# Designing a minibinder for transcription elongation factor 1 homolog

The target is transcription elongation factor 1 homolog, a small protein that accompanies RNA polymerase II. Its site combines an acid-rich helix with neighbouring loops that offer both polar and nonpolar groups.

Target sequence: TKHPPPVQMGRRKSKRKPPPKKKMTGNLDTQFTCPFCNHEKSCDVKMERTRNTGIISCSVCLEEFQTPITYLSEPVDVYSDWIDACEAANQ

The starting binder, with 71 residues and two helices: QMELIQKIQKMINQIESIMETMRSELRELEKEARKVGGGEREKIERKAKKLEKIYKKLIRIFIRRLIRLLQ

Predicted structure:
Amino acid sequence: TKHPPPVQMGRRKSKRKPPPKKKMTGNLDTQFTCPFCNHEKSCDVKMERTRNTGIISCSVCLEEFQTPITYLSEPVDVYSDWIDACEAANQ
Amino acid sequence: QMELIQKIQKMINQIESIMETMRSELRELEKEARKVGGGEREKIERKAKKLEKIYKKLIRIFIRRLIRLLQ
């Protein structure tokens, strides 16, 4: 009575969990080129929505930046703000 | 003088690398956009325009660094 009917045929392969979706989108959504050291895919974005803050940091040179976000913000918007700040400082 | 020339070459290589990364990522987004239609396609195209603007700014940052080195 506690044995749910789990399966159809092919259960050896169907028991595999689906691949995590985030692996397919991580490079374009959350990994960016660092404006300081130019290392590709070295910058990751953390969206702390409960604190309305986006934080981006480079795993190679350890530079980081944070900026306010809204519920509509995406990781690329945090990166855009960082690049804008770098451009302004680079004048 | 040799150190300056090598540093200039490294900075030029960095700029070329950013341009190649931009081309590659925009090409991938174009491929994704061709697979869908309607609002989903428009979302990908908006992301591509946003990313292109960001990479152009990044390129300007590195070009200005090269100019400062030459001064």
């Amino acid at each position: 009575t506690k044995h749910p009917p789990p399966v159809q045929m092919g259960r050896r392969k169907s028991k595999r969990k689906p691949p995590p979706k985030k692996k397919m989108t991580g490079n374009l959504d959350t990994q960016f080129t660092c404006p300081f050291c130019n290392h590709e895919k070295s910058c990751d974005v953390k969206m702390e929505r409960t604190r309305n803050t986006g934080i981006i940091s480079c795993s190679v040179c350890l530079e980081e930046f944070q900026t306010p976000i809204t519920y509509l913000s995406e990781p690329v918007d945090v990166y855009s703000d960082w690049i804008d700040a770098c451009e302004a400082a680079n004048q | 003088q040799m150190e300056l020339i090598q540093k200039i070459q490294k900075m030029i290589n960095q700029i070329e690398s950013i341009m190649e990364t931009m081309r590659s990522e925009l090409r991938e987004l174009e491929k994704e956009a061709r697979k869908v239609g309607g609002g989903e396609r428009e979302k990908i195209e908006r992301k591509a325009k946003k990313l292109e603007k960001i990479y152009k700014k990044l390129i300007r940052i590195f070009i200005r660094r090269l100019i400062r080195l030459l001064q």

All structures here, and all verdicts on whether binding rises, falls or holds, are computed rather than measured. Each mutant is compared with its parent, the best design so far, and substitutions are always in the binder.

## R to D at position 65

Problem: R65, on the second helix, hydrogen-bonds to the backbone of target P35. Does aspartate here compromise recognition?

Solution: Yes, predicted recognition is severely compromised, and the parent stays. No reliable pose emerges. Aspartate cannot donate that hydrogen bond, and its negative charge probably suits this acidic site poorly.

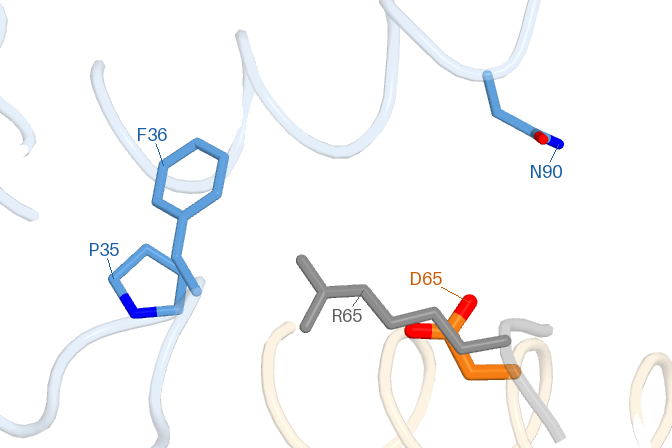
R to D at position 65, with the old side chain gray, the new one orange and target P35, F36 and N90 blue. Each close-up shows one of several predicted models, with close polar atoms joined by dashes; the discussion ignores those that don't recur across predictions.

## K to R at position 35

Problem: K35, on the first helix, makes no lasting target contact. Would arginine be worth keeping for binding purposes?

Solution: Not especially; predicted binding barely changes, and the parent stays. R35 also finds no steady partner, which probably explains the indifference.

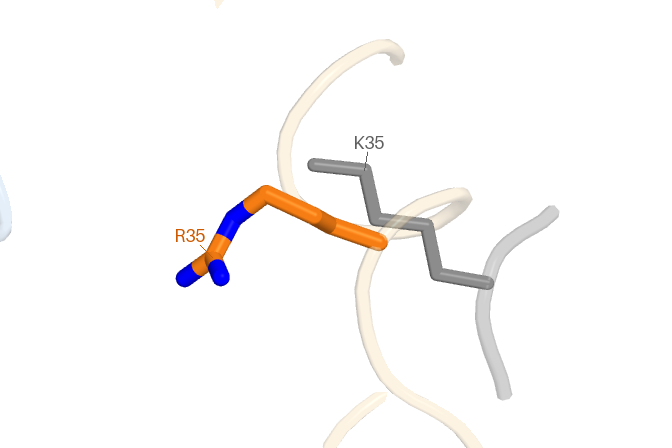
K to R at position 35, with no target residue near enough to draw.

## K to F at position 57

Problem: K57 forms a salt bridge with target D84 and rests against target E87. What happens to binding with phenylalanine here?

Solution: Binding is predicted to deteriorate sharply, so K57 stays. The mutant cannot be placed with confidence. An uncharged ring is probably a poor replacement for a cation beside two carboxylates.

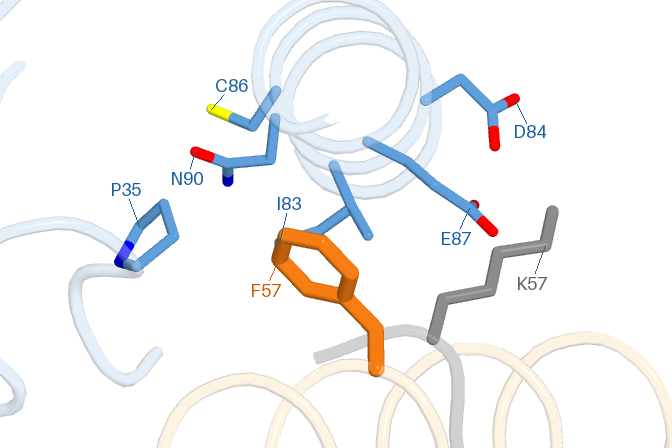
K to F at position 57, with target residues including I83, D84 and E87.

## K to H at position 57 and R to D at position 60

Problem: K57 and R60 form salt bridges with target D84 and E87, respectively. How should a mutant with H57 and D60 rank against the parent?

Solution: Far below it in predicted binding, so both are dropped. No dependable pose is found. Histidine is mostly neutral and aspartate may repel the target's acids, but neither can be blamed alone.

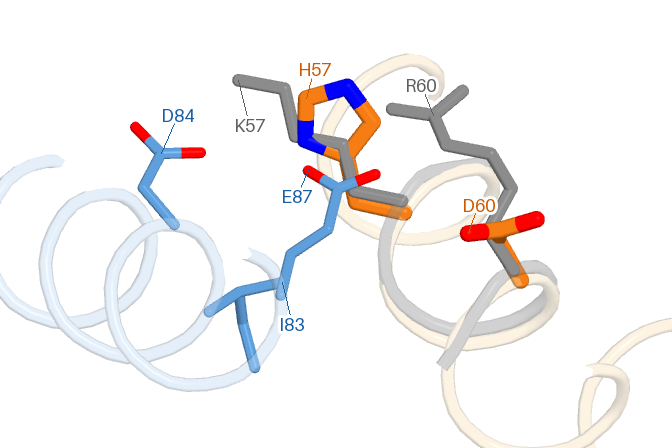
K to H at position 57 and R to D at position 60, with target I83, D84 and E87.

## I to K at position 61

Problem: I61 lies against target C86 and E87 and has a backbone hydrogen bond to target N90. Does lysine hurt binding?

Solution: Yes, it badly hurts predicted binding, and I61 stays. The binder shifts, with K61 hydrogen-bonding to target S80 and pairing with target D84, while binder K57 and R60 lose target E87. The new salt bridge apparently cannot repay the disturbed fit.

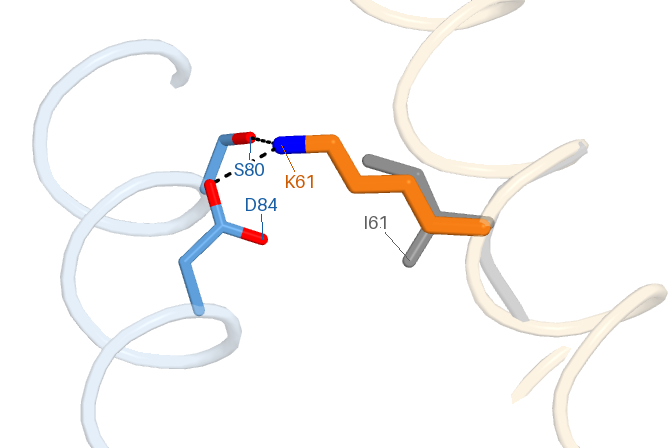
I to K at position 61, with the old binder laid onto the new pose beside target S80 and D84.

## K to R at position 47 and L to Q at position 58

Problem: K47 forms a salt bridge with target D29, and L58 sits against target T33 and P35. Is a mutant with R47 and Q58 a weaker or stronger partner?

Solution: Much weaker, the prediction suggests, and the parent stays. Its placement is uncertain. Since arginine keeps the charge, losing leucine's nonpolar packing is a plausible cause, though neither substitution is tested alone.

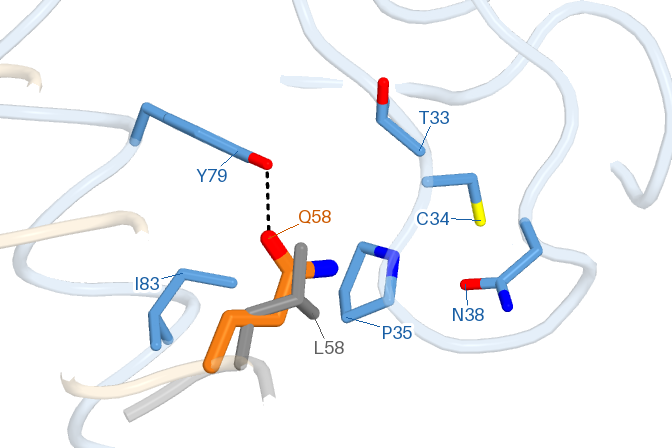
L to Q at position 58, with target residues including T33, P35 and Y79.

## R to L at position 60

Problem: R60 pairs with the carboxylate of target E87. Does leucine compromise recognition?

Solution: No, predicted recognition is essentially unaffected, and the parent stays. L60 makes no steady contact, so this salt bridge appears dispensable. The earlier loss with H57 and D60 may therefore reflect the missing K57 or the added negative charge.

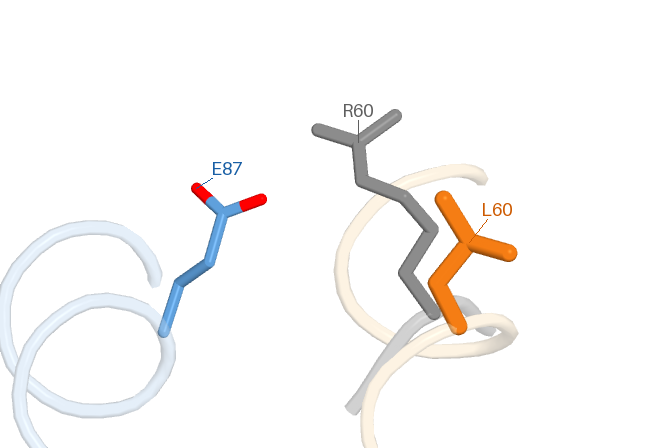
R to L at position 60, with target E87.

## F to H at position 62

Problem: F62 leans on P35 and N38 in a target loop. Would histidine be worth keeping?

Solution: Yes, predicted binding improves, and this mutant becomes the parent. H62 hydrogen-bonds to target N38, and binder I61 gains packing against target N90. Binder Q14 and R65 lose their hydrogen bonds to the loop, and binder L58 leaves target T33. A ring with a polar group may better suit the amide of target N38.

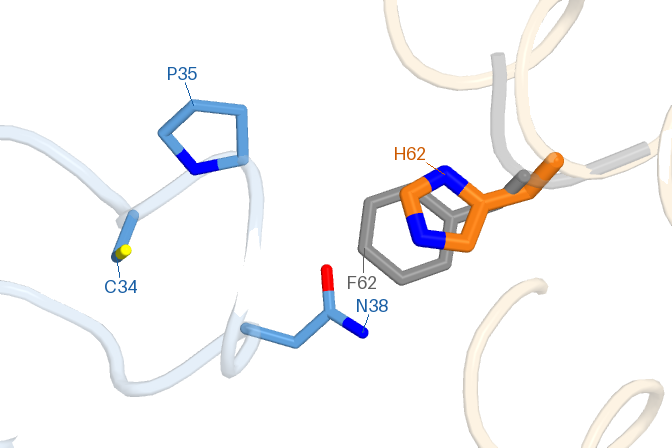
F to H at position 62, with target C34, P35 and N38.

## I to H at position 61

Problem: I61 now nestles against target C86, E87 and N90. What happens to binding with histidine here?

Solution: Modelled binding deteriorates greatly, so I61 stays. No convincing pose results. Together with the lysine mutant, this suggests that the spot needs a compact nonpolar side chain.

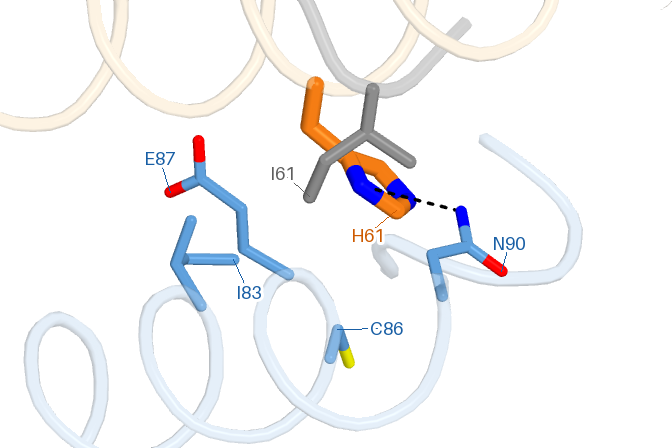
I to H at position 61, with target I83, C86, E87 and N90.

## H to S at position 62 and R to N at position 65

Problem: H62 hydrogen-bonds to target N38, while R65 only grazes target N90 in this parent. Where should a mutant with S62 and N65 rank?

Solution: Far below the parent in predicted binding, and neither is kept. S62 has no steady contact, although N65 hydrogen-bonds to target N90 and binder K57 gains a salt bridge with target E87. Losing the ring, the positive charge or both probably outweighs those gains.

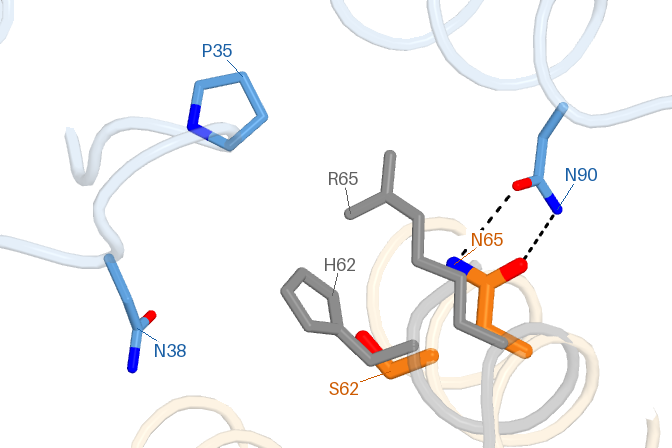
H to S at position 62 and R to N at position 65, with target P35, N38 and N90.

## K to R at position 35 and H to W at position 62

Problem: K35 has no regular partner, and H62 hydrogen-bonds to target N38. Does introducing R35 and W62 hurt binding?

Solution: No, it helps predicted binding, and both pass into the new parent. W62 packs against target N38, binder Q14 regains its contacts there, and binder T21 settles against target E40. Binder L51 and Y55 lose target Y79 and T33, respectively. Tryptophan's broad ring is the likelier cause, since R35 still lacks a steady contact and was neutral alone in an earlier parent.

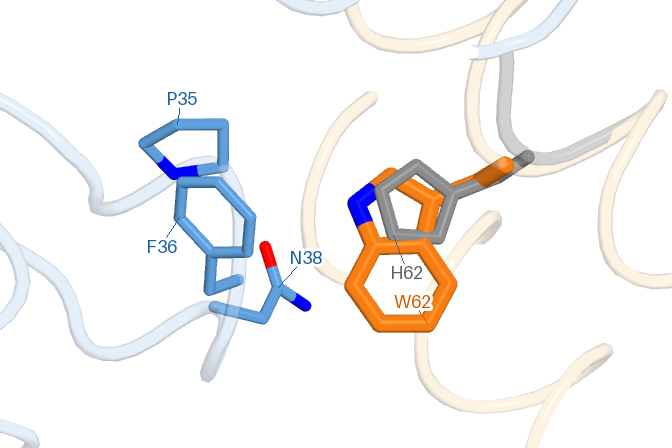
H to W at position 62, with target P35, F36 and N38.

## K to H at position 47

Problem: K47 holds a salt bridge with target D29. Is the histidine mutant a weaker or stronger partner?

Solution: Stronger, by prediction, and it becomes the parent. H47 lies against target L28 and V76. Covering these nonpolar side chains seems to outweigh both the lost salt bridge and a new close approach of like charges, binder E25 and target D29.

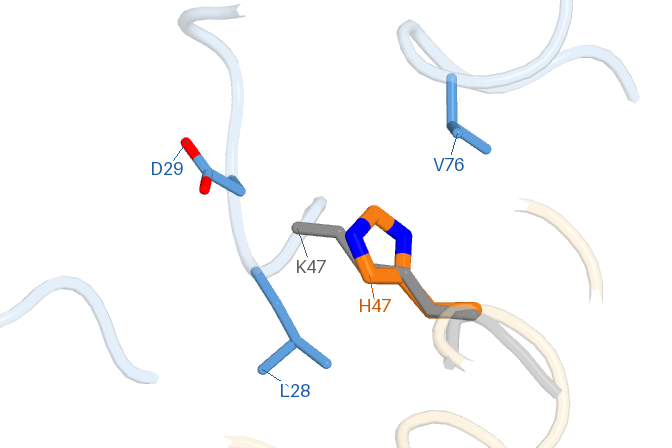
K to H at position 47, with target L28, D29 and V76.

## T to R at position 21 and E to M at position 32

Problem: On the first helix, T21 touches and hydrogen-bonds to target E40, while E32 just brushes target M24. Do R21 and M32 compromise recognition?

Solution: No, predicted recognition is about the same, and the parent stays. R21 forms a salt bridge with target E40 and a hydrogen bond to target T33, while M32 meets target M24 and N27. The contacts do not explain why no gain follows.

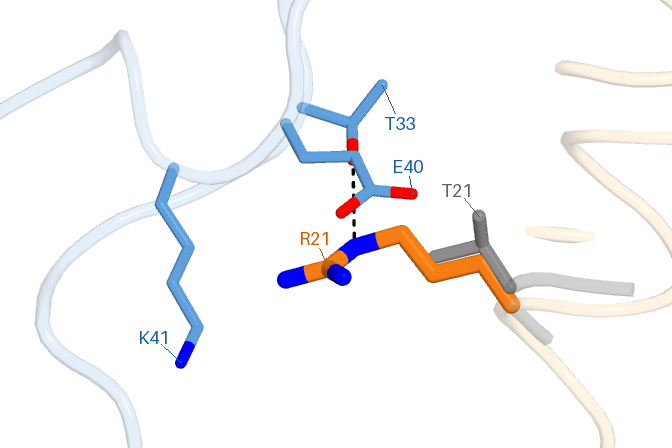
T to R at position 21, with target T33, E40 and K41.

## R to L at position 65

Problem: In this parent, R65 again hydrogen-bonds to the backbone of target P35. Would leucine be worth keeping?

Solution: No, predicted binding declines steeply, and R65 stays. L65 finds no stable contact and the pose shifts, moving binder I18 from target N38 to P35 and lifting binder L51 off target F32. Arginine's reach and charge may help set the binder's position.

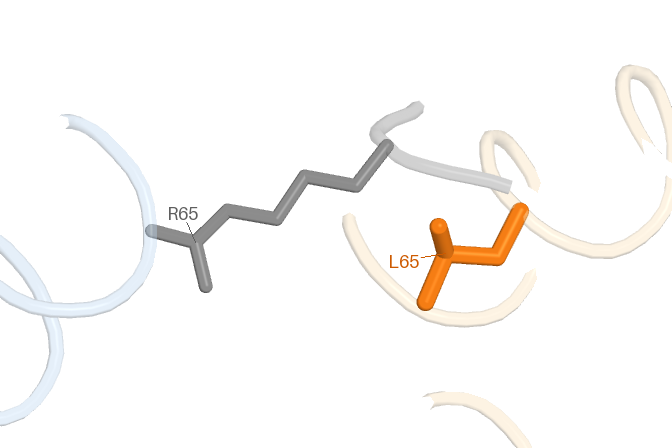
R to L at position 65, with the old binder laid onto the new pose and no target residue near enough to draw.

## T to R at position 21

Problem: T21 contacts target E40 through packing and a hydrogen bond. What happens to binding with arginine as the only substitution?

Solution: Binding is expected to stay level, and T21 remains. R21 pairs with target E40 and hydrogen-bonds to target T33 and N38. These gains may be offset as binder Q14 loses its bond to target N38 and binder L51 leaves target F32.

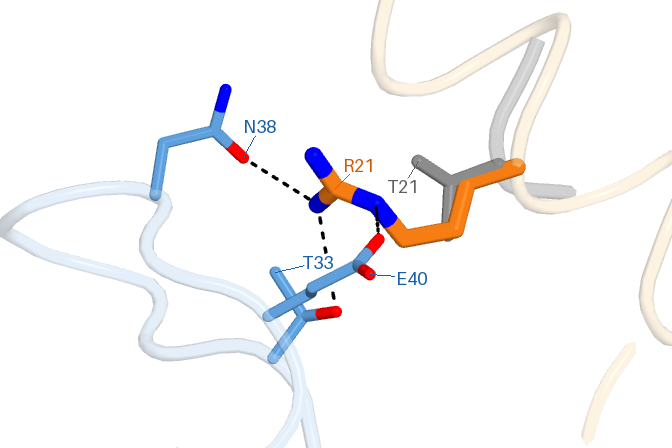
T to R at position 21, with target T33, N38 and E40.

## Q to A at position 14 and T to R at position 21

Problem: Q14 has a backbone hydrogen bond to target N38, and T21 engages target E40. How should a mutant with A14 and R21 rank?

Solution: About level with the parent in predicted binding, so neither is adopted. A14 scarcely reaches target N38, while R21 hydrogen-bonds to target T33 and N38 and rests against target E40. Since R21 alone is also neutral, the glutamine side chain seems to contribute little here.

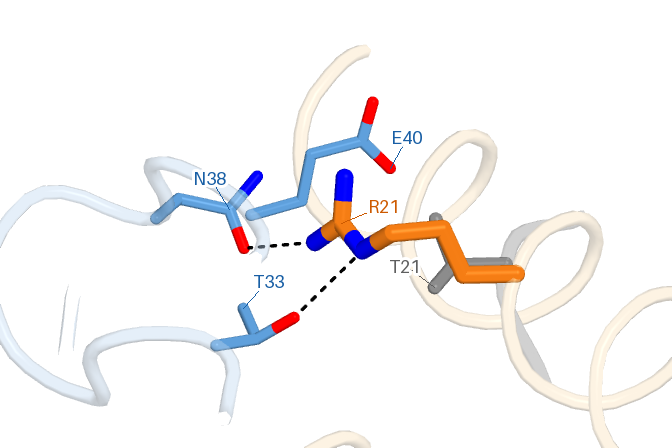
T to R at position 21 in the double mutant, with target T33, N38 and E40.

## What the target wants

The best design carries K to R at position 35, K to H at position 47 and F to W at position 62. It is predicted to bind far better than the start, with a confidently modelled interface.

Final sequence: QMELIQKIQKMINQIESIMETMRSELRELEKEARRVGGGEREKIERHAKKLEKIYKKLIRIWIRRLIRLLQ

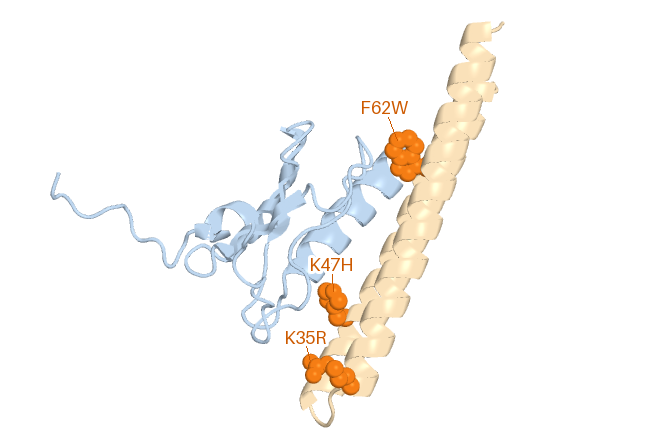
The final complex, with the target pale blue, the binder pale orange and side chains that differ from the start as orange spheres.

The predictions favor an interface carried mainly by the binder's second helix. Its nonpolar I54 and I61 lie on the target helix and L58 on target P35, although I54 is never varied and L58 changes only in a pair. They also favor positive side chains at binder position 57, facing target D84, and position 65, reaching the backbone of target P35. Rings do well in two places: histidine at 47 over target L28 and V76, and histidine or, apparently better, tryptophan at 62 beside target N38.

The predictions disfavor polar or charged replacements for binder I61, and every tested mutant lacking K57 or R65. Removing the salt bridge at binder position 60 or adding one at 21 makes little computed difference, so an extra contact alone is no reason to keep a substitution.